# A nanobody against a YozE SAM-like domain

The target was a YozE SAM-like domain-containing protein from Virgibacillus, and the sequence used may represent one domain of it. Its site was a mostly helical surface bordered by an N-terminal loop, with hydrophobic side chains lying among charged ones.

Target sequence: MVIKNSATLSRDYFQSYFKLRMNTLGCSLDEARDQTYEKFFGENEERFGKATYVHFLEAYEEMSEEIDKR

Starting nanobody: QVQLVESGGGLVQPGGSLRLSCAASGSTFILLASGWYRQAPGKQRELVAHIMDDGATRYADSVKGRFTISRDNAKNTVYLQMNSLKPEDTAVYYCNEYRMSPSSYYNGNPEPYYSWGQGTQVTVSS

Predicted starting complex, target first:
Amino acid sequence: MVIKNSATLSRDYFQSYFKLRMNTLGCSLDEARDQTYEKFFGENEERFGKATYVHFLEAYEEMSEEIDKR
Amino acid sequence: QVQLVESGGGLVQPGGSLRLSCAASGSTFILLASGWYRQAPGKQRELVAHIMDDGATRYADSVKGRFTISRDNAKNTVYLQMNSLKPEDTAVYYCNEYRMSPSSYYNGNPEPYYSWGQGTQVTVSS
């Protein structure tokens, strides 16, 4: 079942979702980001409200910075 | 608490086929991923196949081209179609599910919720 418009998803939700995709499919962070964007926001960035889209962007940026620090 | 029930295991000859089922009940958490693992006696449990909520799949190299994972959301059931079975496929097969709370109400603390079935025996023998 897919989450619908009545929920706001957190930054930590998207971080966990990126990690899940990377671990489950063996893909990169950038691949996980692109796949997540298409699934949640591809036709409508405000599907779950503006705050949710911002949380998605922040999750990617935070994880990207963690990888760069290595 | 999600309850997972595997079925479809059994004894089959090499080259044969089986279809495993894993029916889920009892949870309002969002299903994000399902998988099949197997464990032969004296070995570690190993990944067989994964499927994500959007249908993307991954397979262990040893089963690619022979096994297919799929999901029927209306029946809340994940399947493993096993073709061209070999004696090396003999194991107890376990399904699992990864679920998460859908709500930002728990912001900062999303707990993954893993559920495992009890397992079903697959034996491939001449």
């Amino acid at each position: 079942m897919v989450i619908k418009n009545s929920a706001t998803l957190s930054r930590d939700y998207f971080q966990s979702y990126f990690k899940l995709r990377m671990n489950t499919l063996g893909c990169s962070l950038d691949e996980a980001r692109d796949q997540t964007y298409e699934k949640f926001f591809g036709e409508n960035e405000e599907r779950f409200g503006k705050a949710t889209y911002v949380h998605f962007l922040e999750a990617y940026e935070e994880m990207s910075e963690e990888i760069d620090k290595r | 608490q999600v309850q997972l029930v595997e079925s479809g295991g059994g004894l089959v000859q090499p080259g044969g086929s089986l279809r495993l089922s894993c029916a889920a009940s009892g949870s309002t958490f969002i299903l994000l991923a399902s998988g099949w693992y197997r464990q032969a006696p004296g070995k570690q449990r190993e990944l067989v196949a994964h499927i994500m909520d959007d249908g993307a799949t991954r397979y262990a190299d040893s089963v690619k081209g022979r096994f297919t994972i799929s999901r029927d959301n209306a029946k809340n059931t994940v399947y493993l179609q096993m073709n061209s079975l070999k004696p090396e496929d003999t194991a107890v097969y376990y399904c699992n599910e990864y679920r998460m709370s859908p709500s930002s109400y728990y912001n900062g603390n999303p707990e993954p919720y893993y559920s495992w079935g009890q397992g079903t025996q697959v034996t491939v023998s001449s």

All structures and binding effects here were computed rather than measured, and may be mistaken. Residues are numbered sequentially along each chain, not by an antibody scheme.

At the start, binder L32 and A33 in CDR1 and Y98 in CDR3 gathered around target L20. In CDR2, M52 lay against target Y17, L20, R21, T24 and L25, while binder H50, D53 and D54 made polar contacts nearby. Each round tried one or more replacements on the working design, the best nanobody so far.

## CDR1, CDR2 and the helical face

Round 1 paired L32Y with G108L and was expected to make little difference. The tyrosine kept leucine's contacts with target Y17 and L20 and added a hydrogen bond to target Y13, while binder L108 found no lasting partner. The extra bond brought no evident gain, and neither replacement was kept.

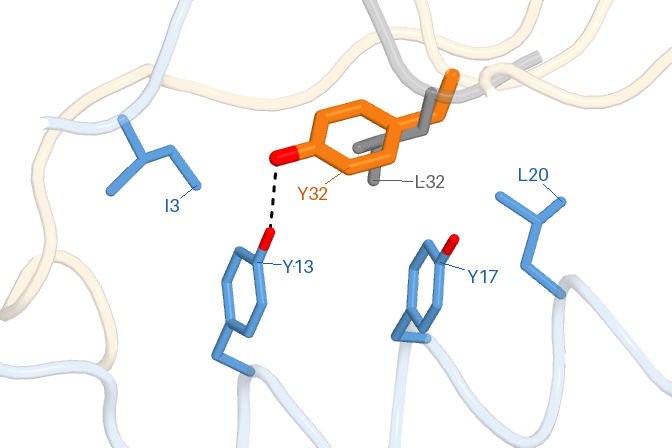
L32Y is shown near target Y13, Y17 and L20, with the old side chain gray, the new one orange and target residues blue. Here and below, any dashes link polar atoms that lie close in one sampled model; the text follows the consensus of the predictions, so the two can differ.

In round 2, A56Y was expected to help, and it entered the working design. Alanine had touched only target L25, whereas tyrosine also reached target Q35. The larger ring probably covered surface that a methyl group left exposed.

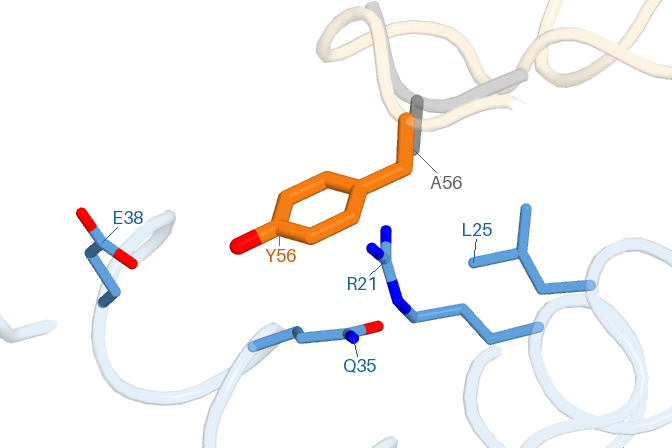
A56Y is shown beside target L25 and Q35.

Round 3 tried D54R, which was expected to hurt greatly and was dropped. Aspartate had formed a salt bridge with target R21, and with arginine there the nanobody could not be placed reliably. The reversal likely turned attraction into repulsion between positive side chains.

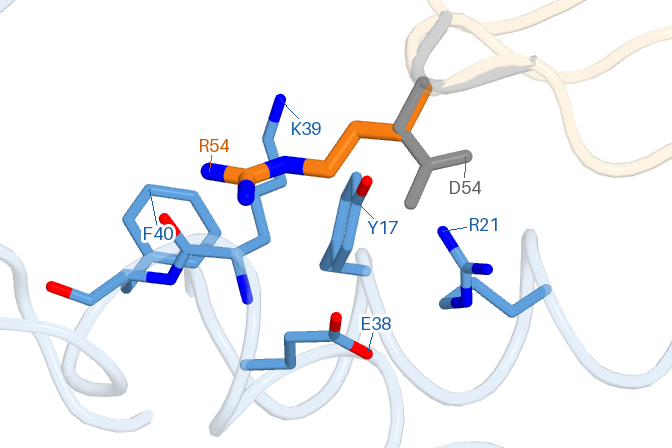
D54R is laid onto the earlier pose, near target R21 and K39.

Round 4 combined L32V, D54K and G108S, a set expected to hurt severely. No dependable binding arrangement emerged. Lysine, like arginine, would bring a positive charge toward target R21, although shortening binder L32 beside target L20, or changing glycine 108, could also have contributed.

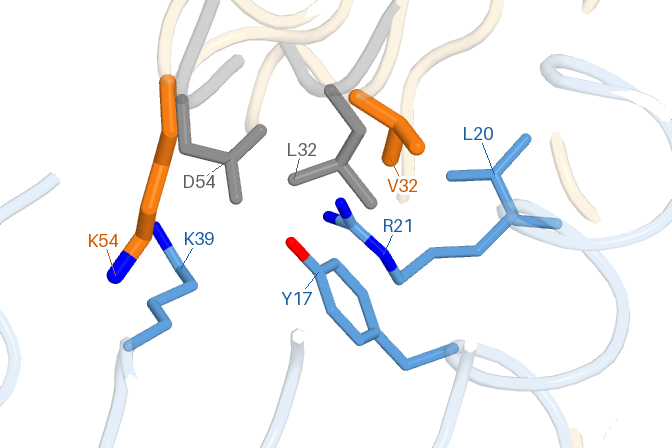
D54K and L32V are laid onto the earlier pose, near target Y17, L20 and R21.

## CDR3 and the N-terminal loop

Round 5 introduced F29L, N107S and P110V. Together they were expected to help, and all were carried forward. Binder N107 had lacked a stable contact, but serine made a backbone hydrogen bond to target S10. Valine rested against target D12 as proline had, and binder position 29 stayed unengaged. The new bond was a plausible cause, though no replacement was tested separately.

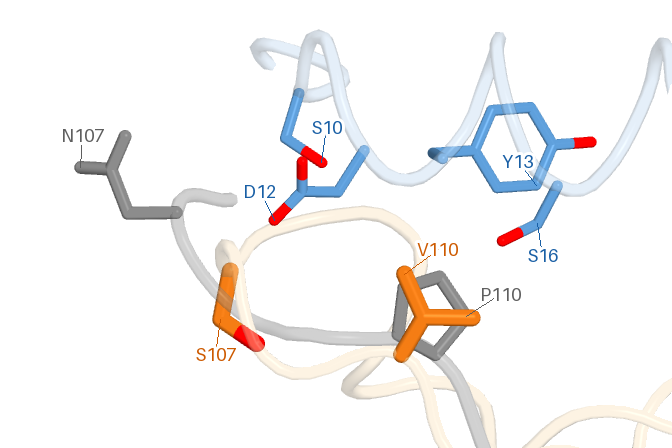
P110V and N107S are shown with target S10, D12, Y13 and S16.

The replacements of round 6, Y106F and V110G, were expected to hurt and were not kept. The ring at 106 moved from target A7 to L9, and glycine gave up valine's contact with target D12. Despite gains elsewhere, binder L32, A33 and M100 lost contact with target Y17, L20 and Y13, respectively, suggesting a wider loosening.

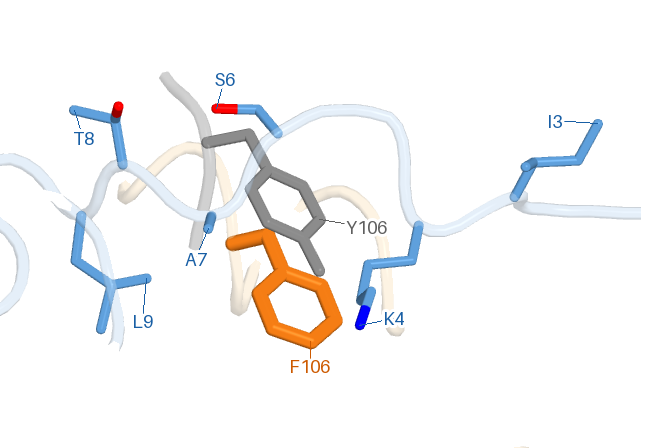
Y106F is shown beside target A7, T8 and L9.

Round 7 brought I30N and Y105V, which were expected neither to help nor to hurt. Asparagine lost isoleucine's contact with target M1. Tyrosine had spanned target M1, I3, L9 and Y13, whereas valine reached only T8. New contacts from binder M100 and P102 may have compensated, and the working design stayed as it was.

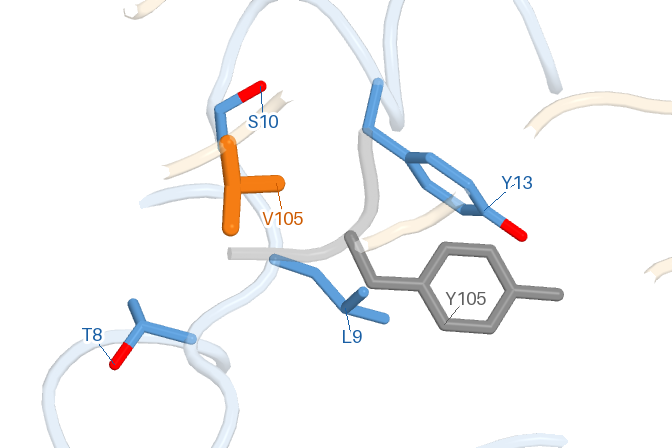
Y105V is shown near target T8, L9 and Y13, with the old binder laid onto the new pose.

## The flanks around target L25 and D12

R58S, in round 8, was expected to hurt and was set aside. Serine preserved arginine's contact with target L25 and added a hydrogen bond to the backbone of target T24. Across the interface, however, binder Y105 came away from target I3, L9 and Y13. The shorter side chain may have altered how the whole nanobody sat.

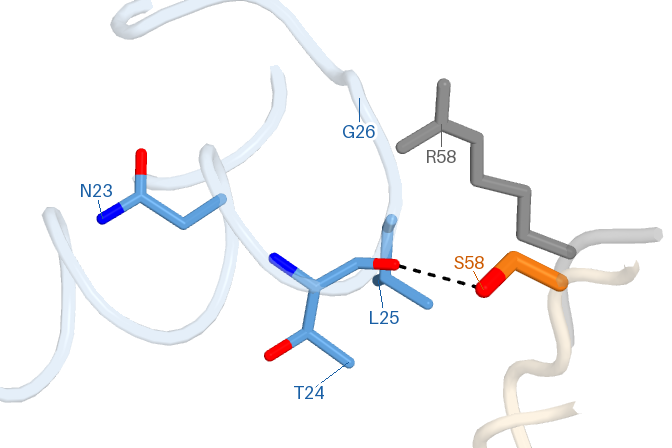
R58S is shown with target N23, T24, L25 and G26.

Round 9 tested G108D, which was expected to leave binding about the same and was not adopted. Glycine had only grazed target S10 and D12, and aspartate put a negative charge close to that of D12. Water at this edge of the site may have softened the repulsion.

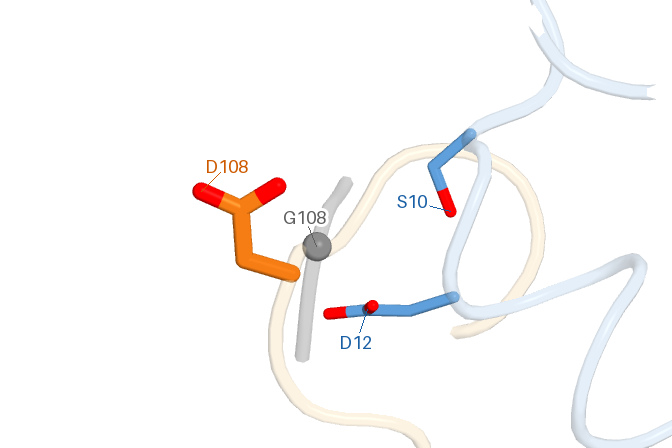
G108D is shown near target S10 and D12.

In round 10, Y56T with V110S was expected to hurt badly, and it left no trustworthy pose. Tyrosine had covered target L25 and Q35, and valine had leaned on target D12. Small polar residues probably weakened both flanks at once. Losing the ring alone seemed an incomplete explanation, since the starting design had managed with alanine.

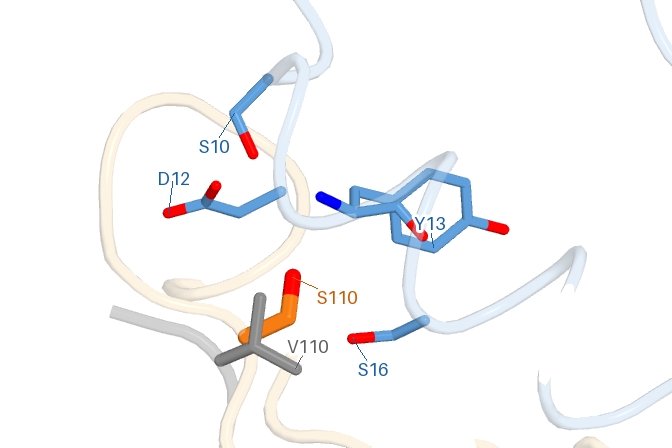
V110S is shown with target D12, Y13 and S16.

Round 11 joined S104G, Y106F and G108D, a combination that was expected to hurt and was discarded. Glycine brushed target S10 and Y13 as serine had, and phenylalanine kept target A7 while adding T8. Binder D108 again sat near target D12, and binder L32 lost target Y17. These contacts did not single out a cause.

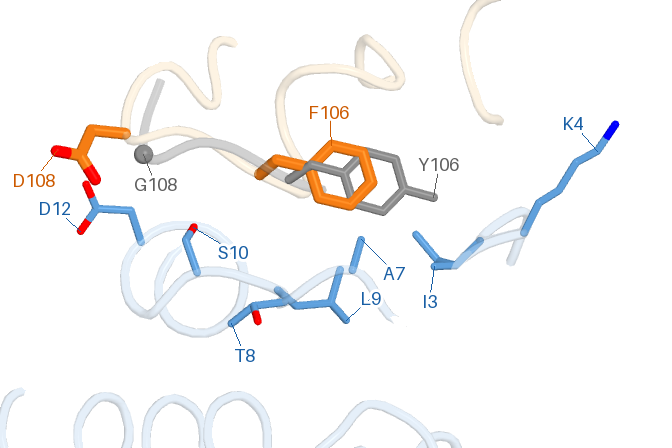
Y106F and G108D are shown near target A7, T8, S10 and D12.

Round 12 made Y56T, R58T and Y106T, and was expected to hurt greatly. Binder Y56 and R58 had both rested on target L25, and binder Y106 on target A7. With threonines, the nanobody had no convincing placement, perhaps because their short, branched side chains could not cover the same surfaces.

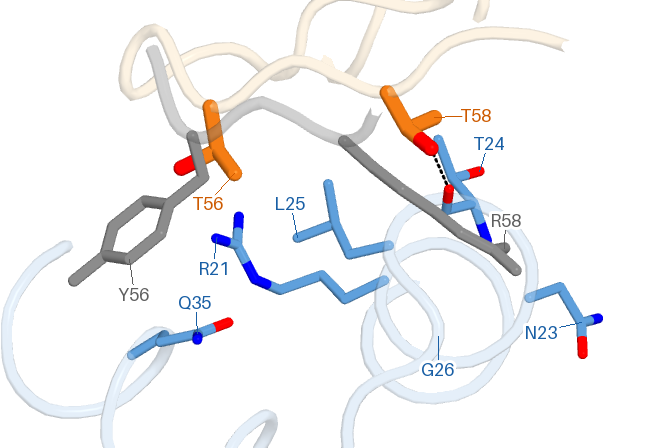
R58T and Y56T are shown with target N23, L25 and Q35.

Round 13 paired S104G with G108D. This was expected to help, and both joined the working design. Position 104 still skimmed target S10 and Y13, aspartate only brushed target D12, and binder L32 lost target Y17, so the contacts did not explain the gain. Since G108D alone had been neutral, S104G made the difference in this setting, possibly by freeing the loop's backbone. Round 11 had differed only by Y106F, which suggested that the tyrosine hydroxyl mattered.

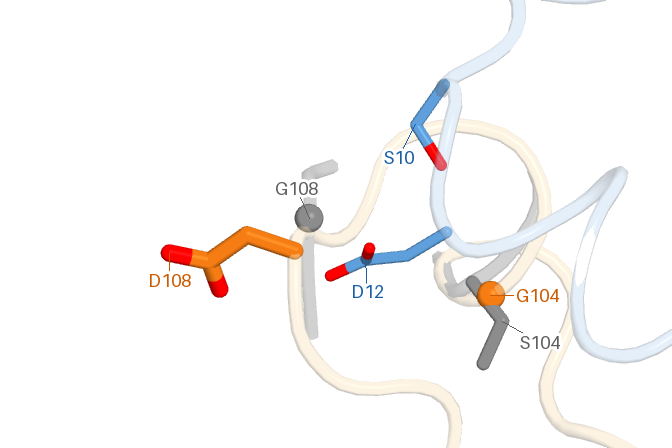
S104G and G108D are shown near target S10 and D12.

## Around target Y17, L20 and R21

In round 14, M52I and R58F were expected to hurt severely, and no reliable complex was obtained. Methionine had stretched across the helical face from target Y17 to L25, a fit that branched isoleucine might not reproduce. Arginine, which in this working design hydrogen-bonded to the backbone of target N23, gave way to a side chain with no donor. Either change could have been responsible.

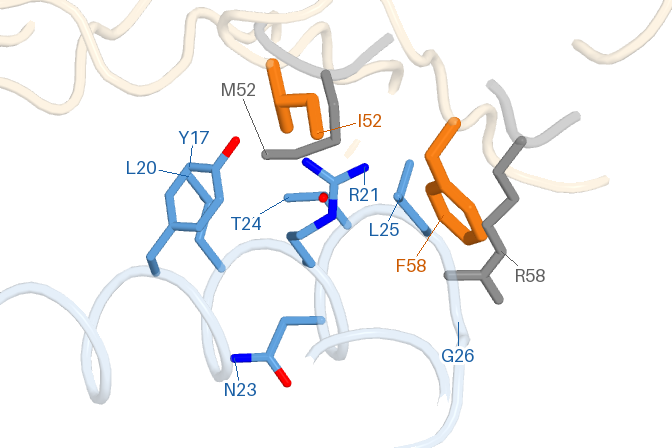
M52I and R58F are shown with target Y17, L20, R21, N23 and L25.

Round 15 combined Y98F, S107D and N109D, which were expected to hurt a great deal and were dropped. Phenylalanine still touched target L20, but position 107 lost its backbone hydrogen bond to target S10, position 109 left target D12, and binder V110 left target S16. More acidic residues around binder D108 may have pushed the loop away from the negative target D12.

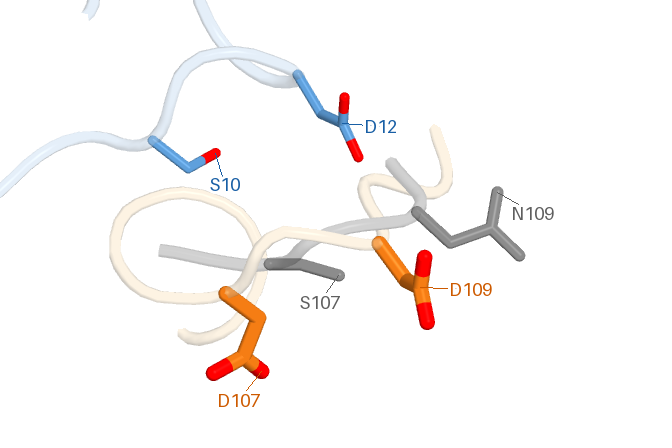
S107D and N109D are shown near target S10 and D12.

Y98L, alone in round 16, was expected to hurt greatly. Leucine retained the contact with target L20, yet binder Y105, Y106 and S107 lost their respective holds on target Y13, A7 and S10. The tyrosine therefore seemed to support the shape of CDR3, and its replacement might also have mattered in round 15.

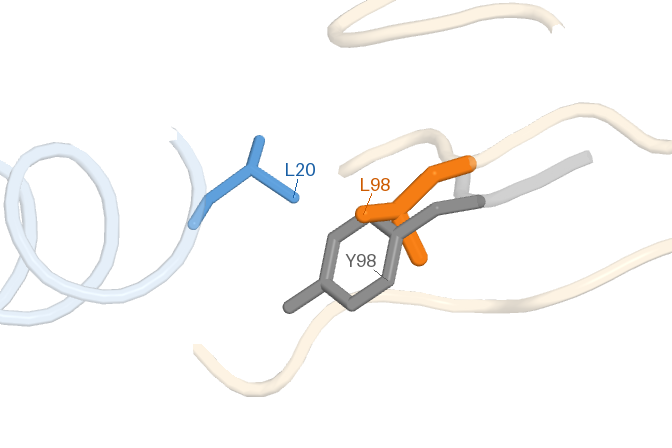
Y98L is shown beside target L20.

Round 17 tried Y56F, T57I and G104M, a set expected to hurt sharply and not retained. Phenylalanine kept target L25 and Q35, and position 57 remained marginal. Methionine grazed target A7 and T8, while binder Y105 lost target I3 and its backbone bond to S10, and binder D53 stopped packing against target Y17. Bulk at 104 may have displaced CDR3, but its effect was not isolated.

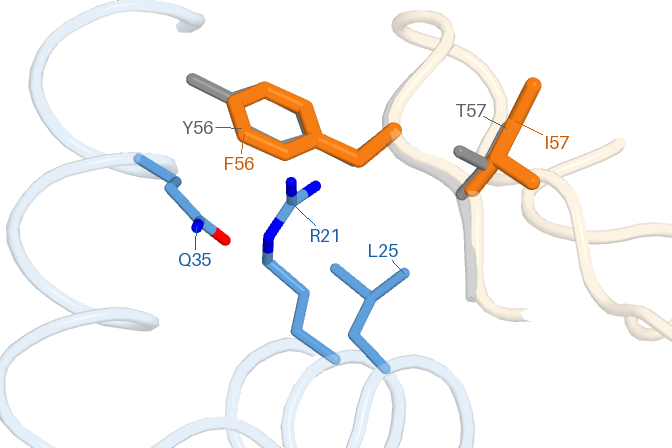
Y56F and T57I are shown with target R21, L25 and Q35.

With D53F and S107N, round 18 was expected to hurt badly and gave no dependable pose. Aspartate had hydrogen-bonded to target Y17 and formed a salt bridge with target K39, neither of which a phenyl ring could do. The return to asparagine also put the bond to target S10 at risk.

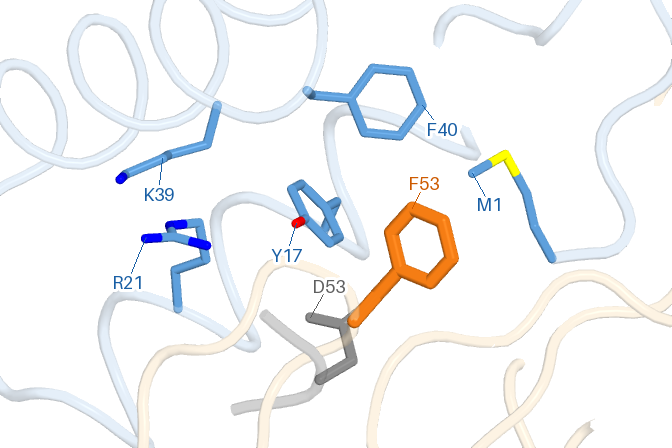
D53F is shown near target Y17, R21 and K39.

Round 19 introduced A33P and Y56K, which were expected to hurt severely and left the nanobody's placement uncertain. Proline may have distorted the backbone where alanine had met target L20. Lysine removed the ring from target L25 and Q35 and could have brought positive charge near target R21.

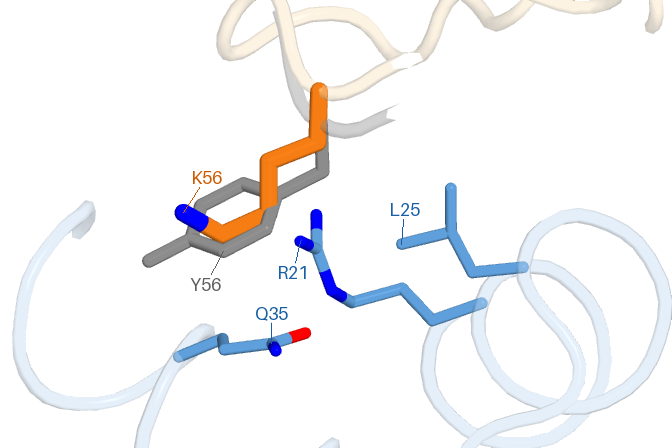
Y56K is shown with target R21, L25 and Q35.

## The whole interface

The best design overall came from round 13 and carried F29L, A56Y, S104G, N107S, G108D and P110V. It was predicted to be far better than the start, with moderate confidence in its modelled interface.

Final nanobody: QVQLVESGGGLVQPGGSLRLSCAASGSTLILLASGWYRQAPGKQRELVAHIMDDGYTRYADSVKGRFTISRDNAKNTVYLQMNSLKPEDTAVYYCNEYRMSPSGYYSDNVEPYYSWGQGTQVTVSS

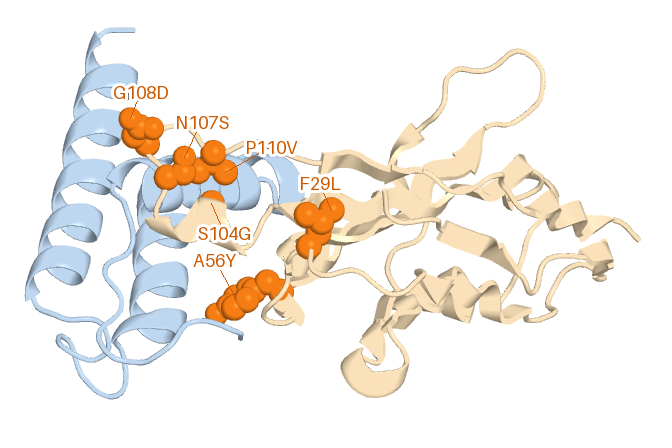
The final complex is shown with the target pale blue, the binder pale orange and side chains that differ from the start as orange spheres.

On the helical face, the predictions favored hydrophobic packing bordered by acidic residues. Binder L32, A33, M52 and Y98 surrounded target L20, binder H50 and R58 bonded to the target backbone, and binder D53 and D54 paired with target K39 and R21. Single replacements gave the clearest evidence, favoring aspartate over arginine at 54, tyrosine over alanine at 56, arginine over serine at 58 and tyrosine over leucine at 98.

In CDR3, the predictions favored glycine at 104 alongside D108, and tyrosine at 106 against the target's N-terminal loop. Binder S107 at target S10 and nonpolar V110 at target D12 were supported only by combined replacements, as were binder M52 and D53. The changes to avoid were positive charge facing target R21, shorter side chains at binder positions 58 and 98 and, less certainly, a cluster of acidic residues near target D12.